Researcher: The target is a dual specificity protein phosphatase family protein from a Chloroflexota bacterium, possibly just one domain: MTADWITQRLAVSGYPSSKTDFGQFDAIINVDKYTPYKTDTYTEHLPLLDGPGNPPEEVAIVVRRIDHLTAKGRLLVHCASGVSRSPFVIALYFTWRYGLFWDDALGLVAKRRTRALNIDRGLLEQTEQVLAALANGRR

The starting binder is a nanobody: QVQLVESGGGLVRTGGSLRLSCAASGSTANIYAMKWYRQAPGLQREWIATIYRSGSTDYASSVEGRFTGSRENEETVYLYLNNLEPEDTAVYYCEVGDVMTAKSYWGQGTQVTVSS

Predicted complex (target, then binder):
């Protein structure tokens, strides 16, 4: 499995494997329930449901961690398949931090991801609630 | 590389007004939002406003209703400071981020001093 670089600092994938070159990353955010791999690379496990029911503040926390870790180095954000949860939080990061319109933020991920995005409808329905939570905590 | 230059700071009396400006130059193609921060002596830097590429704006609750941001063009924004109080005394900074490099760029700051 090969990670797709969305920007110079940010990559997306599904589950890493024993063949993954973890040396290309300074940090990993895992937003899936499971961690079916081992690595010495610094990892934050911030699980999200692939569907409705995530508290908007929990999704906002993931987005803030993306911002913090990409400021420091090269970050991998992954979920199980790399087509729903991880693209969703990355697009939120682009919209919130850099001010891209939502469709352009999704387009940037989709352009660079080698698999078609299939973001869960329940996640998409929470987009504005998460952006509101991020705005309130912009400090 | 992006350079930011703030201007318009100065000394004003309580209740006074100032207009700050921030001009970006250099490789600005991946710059979308421009943000204003301030830092008073001994305090942490505080976000106060974001001006989006569309011209829309967001404000911190501490300044909402008194400060107004506007966008002149893709490289230049203003921050109008009205009804200034001594607690608004700070160095005011603008900041941009490049989405593709994740680099943040800051101006040198412009001093605002509000006397009683």
């Amino acid at each position: 499995m090969t990670a797709d670089w969305i920007t110079q600092r940010l990559a997306v994938s599904g589950y890493p494997s024993s063949k993954t070159d973890f040396g290309q990353f300074d940090a990993i955010i895992n937003v899936d329930k499971y961690t079916p791999y081992k690595t010495d690379t610094y990892t934050e496990h911030l699980p999200l449901l692939d569907g409705p029911g995530n508290p908007p503040e929990e999704v906002a926390i993931v987005v803030r961690r993306i911002d913090h870790l990409t400021a420091k180095g090269r970050l991998l954000v992954h979920c199980a398949s790399g087509v729903s949860r991880s693209p969703f939080v990355i697009a939120l990061y682009f919209t919130w931090r850099y001010g891209l319109f939502w469709d352009d933020a999704l387009g940037l991920v989709a352009k660079r991801r080698t698999r078609a995005l299939n973001i869960d409808r329940g996640l998409l329905e929470q987009t504005e609630q998460v952006l509101a939570a991020l705005a309130n905590g912009r400090r | 590389q992006v350079q930011l230059v703030e201007s318009g700071g100065g000394l004003v009396r309580t209740g006074g007004s100032l207009r700050l400006s921030c001009a970006a130059s250099g490789s600005t193609a991946n710059i979308y939002a421009m943000k204003w921060y301030r830092q008073a002596p001994g305090l942490q830097r505080e976000w106060i406003a974001t001006i989006y590429r569309s011209g829309s704006t967001d404000y911190a609750s501490s300044v909402e209703g008194r400060f107004t941001g506007s966008r002149e063009n893709e490289e230049t924004v203003y921050l109008y400071l009205n009804n200034l109080e001594p607690e608004d005394t700070a160095v005011y900074y603008c900041e941009v981020g490049d989405v593709m490099t994740a680099k943040s760029y800051w101006g040198q700051g412009t001093q605002v001093t509000v006397s009683s």

Where do they meet?

Modeller: The target offers helix residues Phe94, Arg97, Tyr98 and Leu108, strand residue Thr7, and loop residues Gln8, Arg9, Gly99 to Phe101 and Arg138. All three binder CDRs take part. Numbering is sequential along each chain, not by an antibody scheme. Every structure and outcome here is computed, and none has been measured.

Researcher: How would p.Ser104Thr, in CDR3, change engagement?

Modeller: It is predicted to strengthen it. Threonine keeps serine's hydrogen bond to target Arg97, and its methyl may steady the hydroxyl. Binder Tyr52 loses a hydrogen bond to target Arg138, so the contacts alone don't explain the gain. This becomes the incumbent, the best design so far, on which we build.

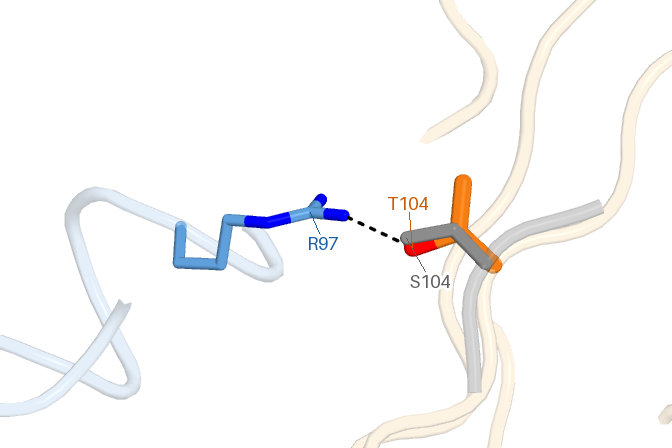
p.Ser104Thr beside target Arg97, with the old side chain gray, the new orange and target residues blue. In every panel, a dashed line is a polar contact in that particular model; some don't hold up in repeat predictions, and the text doesn't count them.

Researcher: Does p.Ala102Gly, also in CDR3, strengthen binding?

Modeller: No, predicted binding weakens. Alanine rests against target Arg9, while glycine only grazes target Tyr98. Binder Thr101 gains contact with target Gln8, but apparently cannot compensate for the missing methyl.

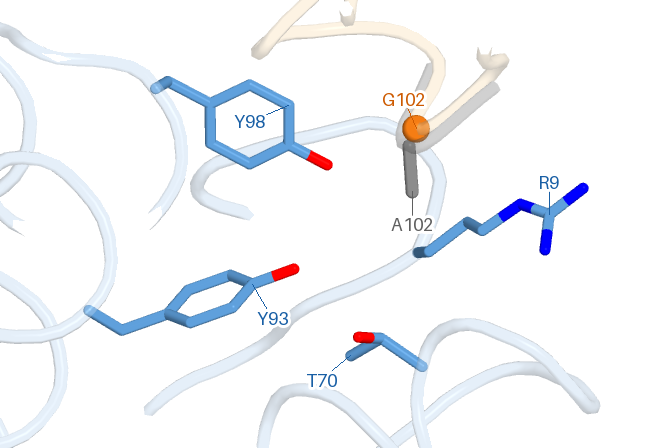
p.Ala102Gly with target Arg9, Thr70, Tyr93 and Tyr98.

Researcher: Does p.Tyr32His, in CDR1, make a better binder?

Modeller: No, a worse one in the model. Tyrosine lies against target Leu100. Histidine touches both that and target Gly99, but its smaller, more polar ring probably suits the leucine less.

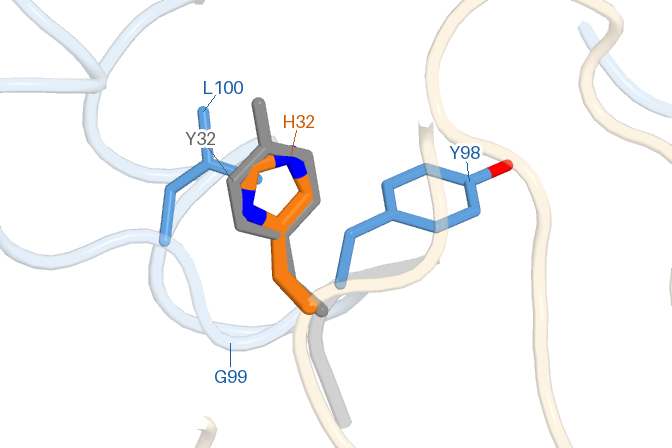
p.Tyr32His with target Tyr98, Gly99 and Leu100.

Researcher: After p.Tyr32Met, how well does it bind?

Modeller: Far less well, by prediction. Methionine reaches target Tyr98 and Gly99 as well as Leu100, yet a flexible chain seems a poor replacement for a flat, rigid ring.

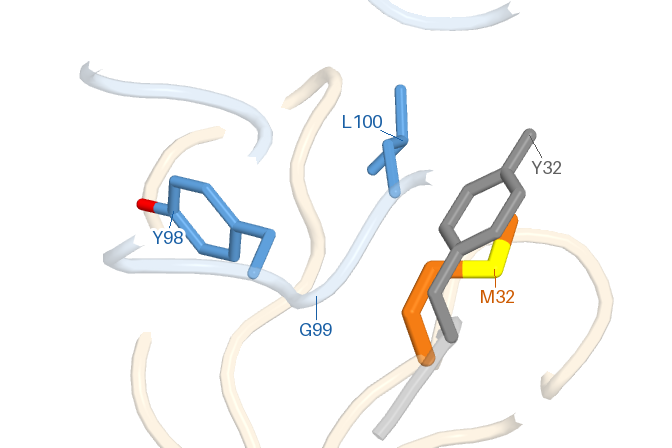
p.Tyr32Met with target Tyr98, Gly99 and Leu100.

Researcher: How would p.Met100Leu, in CDR3, affect engagement?

Modeller: It is expected to weaken it. Leucine keeps the backbone hydrogen bond to target Gln8 and the contact with Leu108, but loses Thr7. Methionine's longer, unbranched chain may span that patch better.

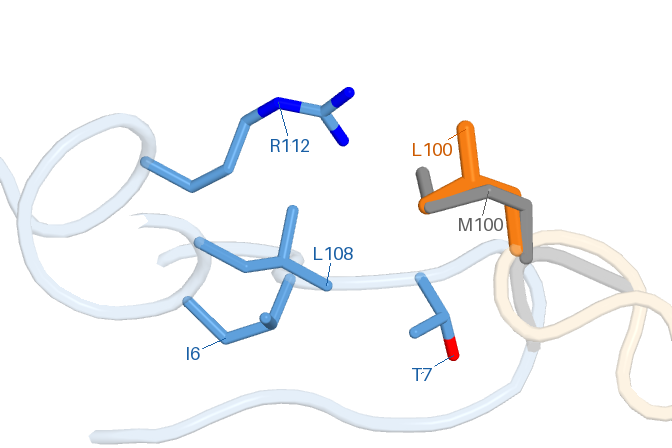
p.Met100Leu with target Ile6, Thr7, Leu108 and Arg112.

Researcher: Does p.Ser54Asp, in CDR2, strengthen binding?

Modeller: Yes, predicted binding improves. Both residues touch target Phe101, and binder Tyr52 now joins in, although binder Ala33 loses its backbone hydrogen bond to target Tyr98. Aspartate forms no salt bridge, so it may help by positioning the loop. This is the new incumbent, carrying Thr104 and Asp54.

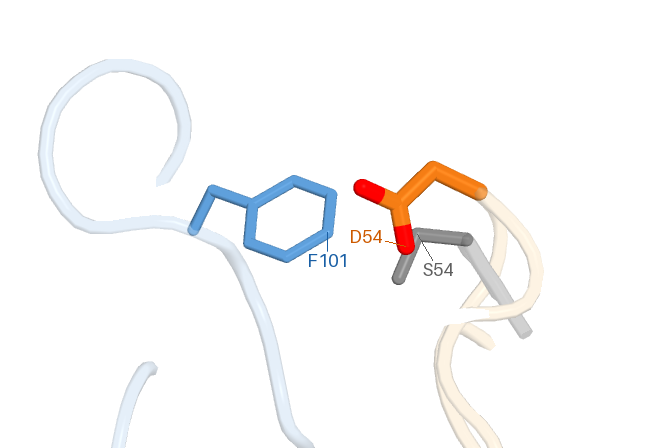
p.Ser54Asp beside target Phe101.

Researcher: Does p.Gly97Ile, in CDR3, improve the binder?

Modeller: No, it is predicted to be much worse. Glycine just brushes target Tyr98; isoleucine finds no stable contact, and the binder shifts. Binder Tyr32, Thr50 and Tyr52 find new partners, but binder Lys35 loses its hydrogen bond to the target's Arg97 backbone, and Tyr52 leaves target Gly99. The original pose may lack room for this side chain.

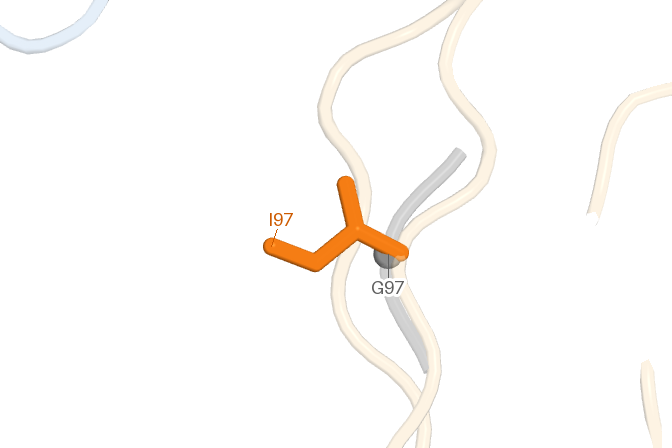
p.Gly97Ile, with the earlier binder overlaid on the variant's pose.

Researcher: How well does it bind after p.Ser56Leu, in CDR2?

Modeller: Less well, the model suggests. Serine skims target Phe101, while leucine holds no lasting contact and may simply leave a greasy group exposed. The backbone bond between binder Ala33 and target Tyr98 returns without rescuing it.

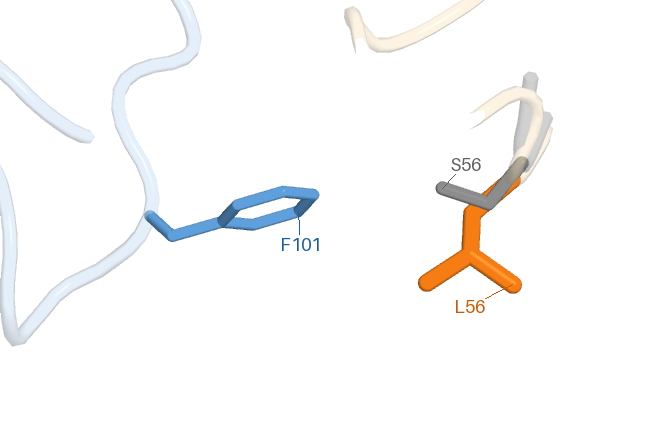
p.Ser56Leu near target Phe101.

Researcher: How would p.Tyr32Leu change engagement?

Modeller: It is predicted to weaken it sharply. Where tyrosine meets target Leu100, there is now no reliable pose to read contacts from. Hydrophobicity alone seems insufficient here.

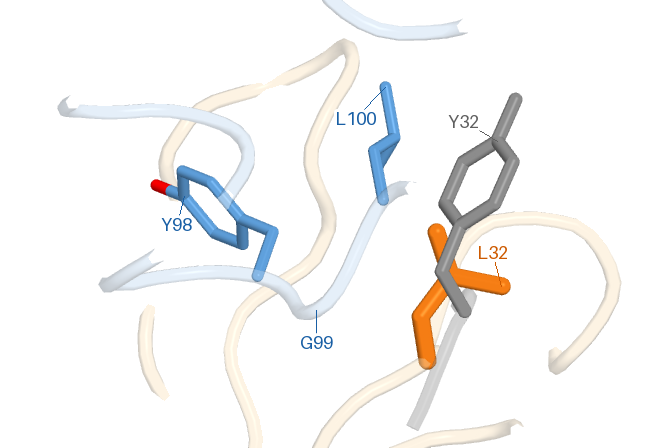
p.Tyr32Leu with target Tyr98, Gly99 and Leu100.

Researcher: Does p.Gly97His strengthen binding?

Modeller: No, modelled binding gets weaker. Histidine makes fuller contact with target Tyr98 than glycine does, but the binder moves again. Its Lys35 loses the bond to target Arg97, and its Tyr52 leaves target Gly99 and Phe101. The local gain appears to cost more elsewhere.

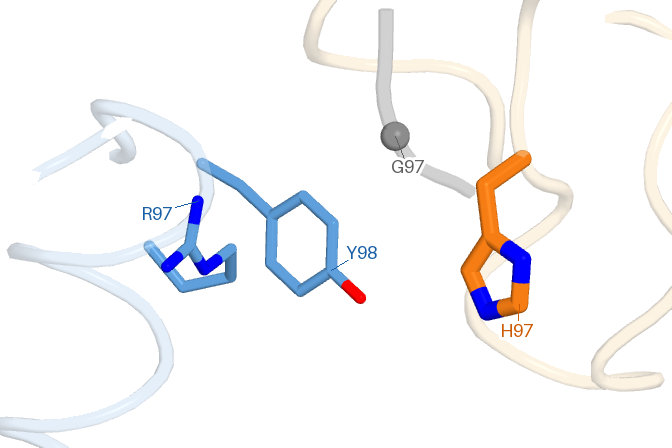
p.Gly97His with target Arg97 and Tyr98.

Researcher: Does p.Ala102Leu make a better binder?

Modeller: No, a worse one is predicted. Leucine keeps alanine's contact with target Arg9, adds a backbone hydrogen bond to it, and reaches target Thr7, Thr70 and Tyr98. Those contacts don't explain the decline, though crowding is possible.

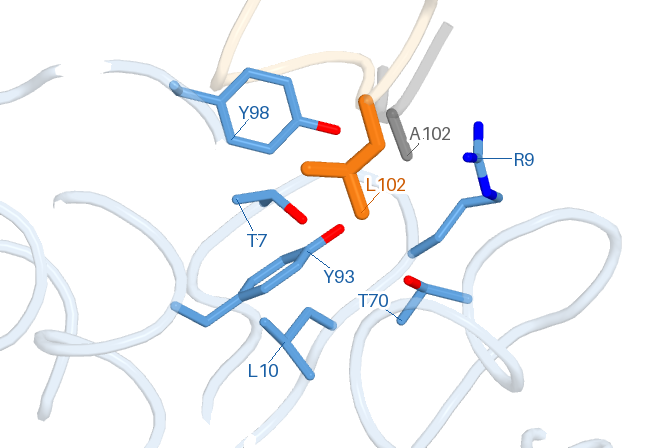
p.Ala102Leu with target Thr7, Arg9, Thr70 and Tyr98.

Researcher: After p.Thr104Glu, how well does it bind?

Modeller: About as well as before, by prediction. Threonine's hydrogen bond to target Arg97 gives way to packing and a salt bridge. Binder Glu95 already pairs with that arginine, so another acid may add little. Thr104 stays.

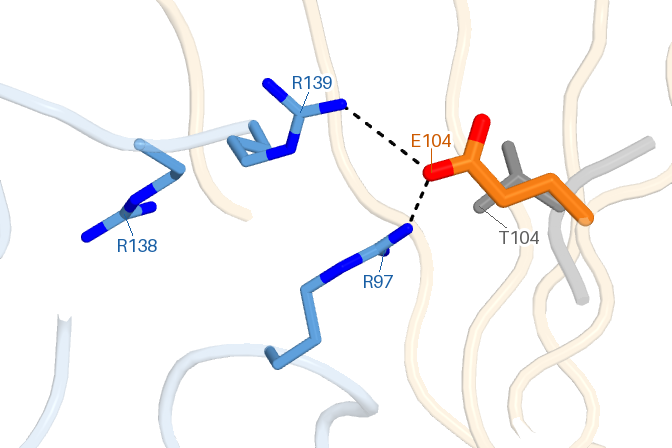
p.Thr104Glu with target Arg97, Arg138 and Arg139.

Researcher: What would p.Gly97Val do to engagement?

Modeller: It is expected to weaken it greatly. Glycine's light touch on target Tyr98 disappears, and the pose shifts with the same Lys35 and Tyr52 losses as for histidine. Valine, like isoleucine, branches next to the backbone, which may be especially awkward here.

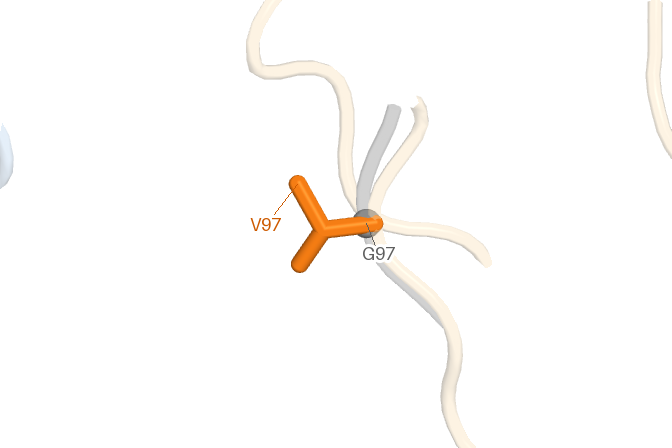
p.Gly97Val, with the earlier binder overlaid on the variant's pose.

Researcher: Does p.Gly97Glu strengthen binding?

Modeller: No, computed binding weakens. Glutamate gains a hydrogen bond to target Tyr98, and binder Thr50 gains one to the target's Arg139 backbone, but the pose shifts and those Lys35 and Tyr52 contacts go again. Such varied side chains all moving the binder suggests that glycine's small size or backbone freedom matters.

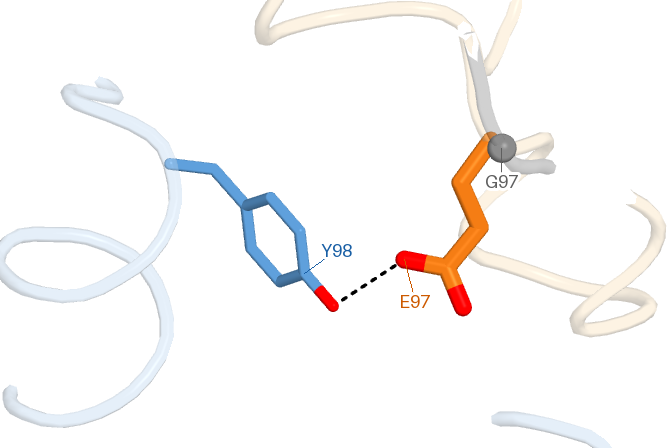
p.Gly97Glu beside target Tyr98, with the earlier binder overlaid on the variant's pose.

Researcher: Does p.Tyr32Phe make a better binder?

Modeller: No, it is essentially no different in the model. Phenylalanine meets target Leu100 just as tyrosine does. Given histidine, methionine and leucine, the six-membered aromatic ring seems to matter and the hydroxyl seems dispensable. The incumbent keeps Tyr32.

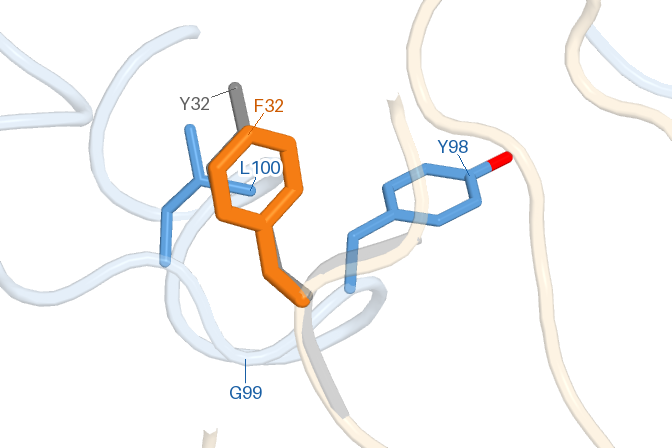
p.Tyr32Phe with target Tyr98, Gly99 and Leu100.

Researcher: How well does it bind after p.Val99Gln, in CDR3?

Modeller: Much less well, the prediction says. Valine nestles among target Phe94, Tyr98 and Leu100, whereas glutamine yields no trustworthy pose. A longer, polar side chain probably fits that hydrophobic cluster poorly.

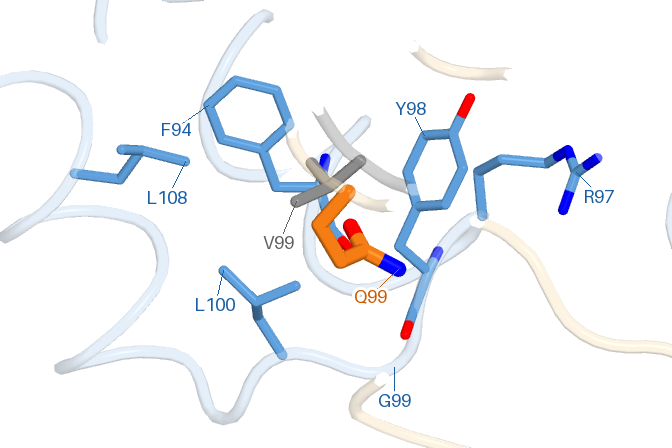
p.Val99Gln overlaid on the earlier design's pose, with target Phe94, Tyr98 and Leu100 among the surrounding residues.

Researcher: How would p.Ala102Ser change engagement?

Modeller: Predicted engagement is about unchanged. Serine keeps the contact with target Arg9 and adds target Thr70. With glycine and leucine both worse, this spot appears to suit a small side chain. Ala102 stays.

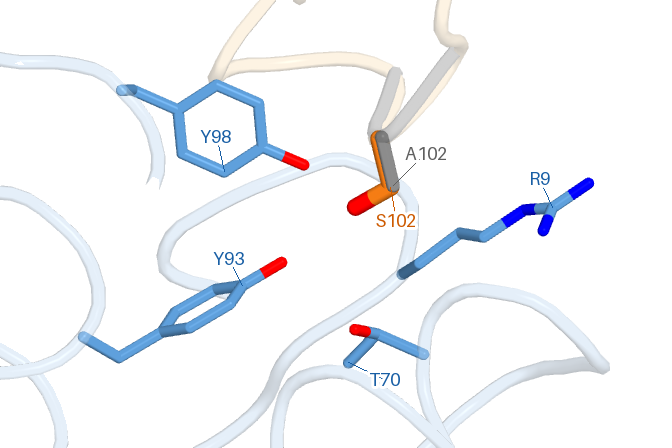
p.Ala102Ser with target Arg9, Thr70, Tyr93 and Tyr98.

Researcher: Which design comes out best across these steps?

Modeller: The incumbent, with the substitutions p.Ser54Asp+p.Ser104Thr. It is predicted to bind far better than the start, with a confidently modelled interface: QVQLVESGGGLVRTGGSLRLSCAASGSTANIYAMKWYRQAPGLQREWIATIYRDGSTDYASSVEGRFTGSRENEETVYLYLNNLEPEDTAVYYCEVGDVMTAKTYWGQGTQVTVSS

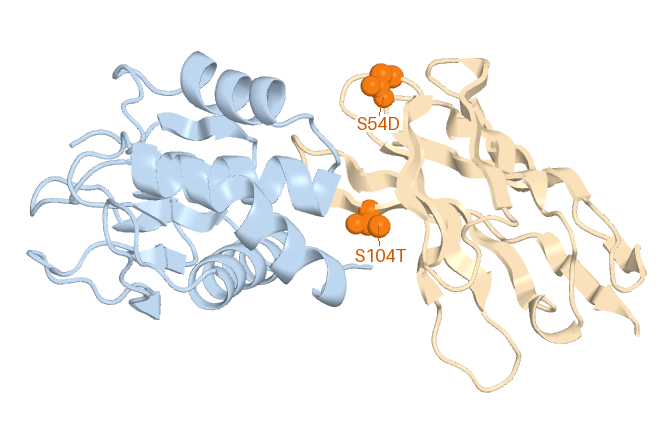
The final complex, with the target pale blue, the binder pale orange and the side chains of p.Ser54Asp+p.Ser104Thr as orange spheres.

Researcher: What does this target want from a binder?

Modeller: The predictions favor close-fitting nonpolar contacts: binder Val99 among target Phe94, Tyr98 and Leu100, binder Met100 across target Thr7 and Leu108, and tyrosine or phenylalanine at binder position 32 against target Leu100.

Around these, they favor Asp54 beside target Phe101, alanine or serine at 102 against target Arg9, and threonine or glutamate at 104 facing target Arg97. Binder Lys35 and Glu95 also bond to that arginine, though neither is varied here.

They favor keeping binder Gly97, and avoiding glutamine at 99, leucine at 56, 100 or 102, glycine at 102, and histidine or aliphatic chains at 32. Extra contacts alone are a poor guide to predicted binding, especially when they come with a shifted pose.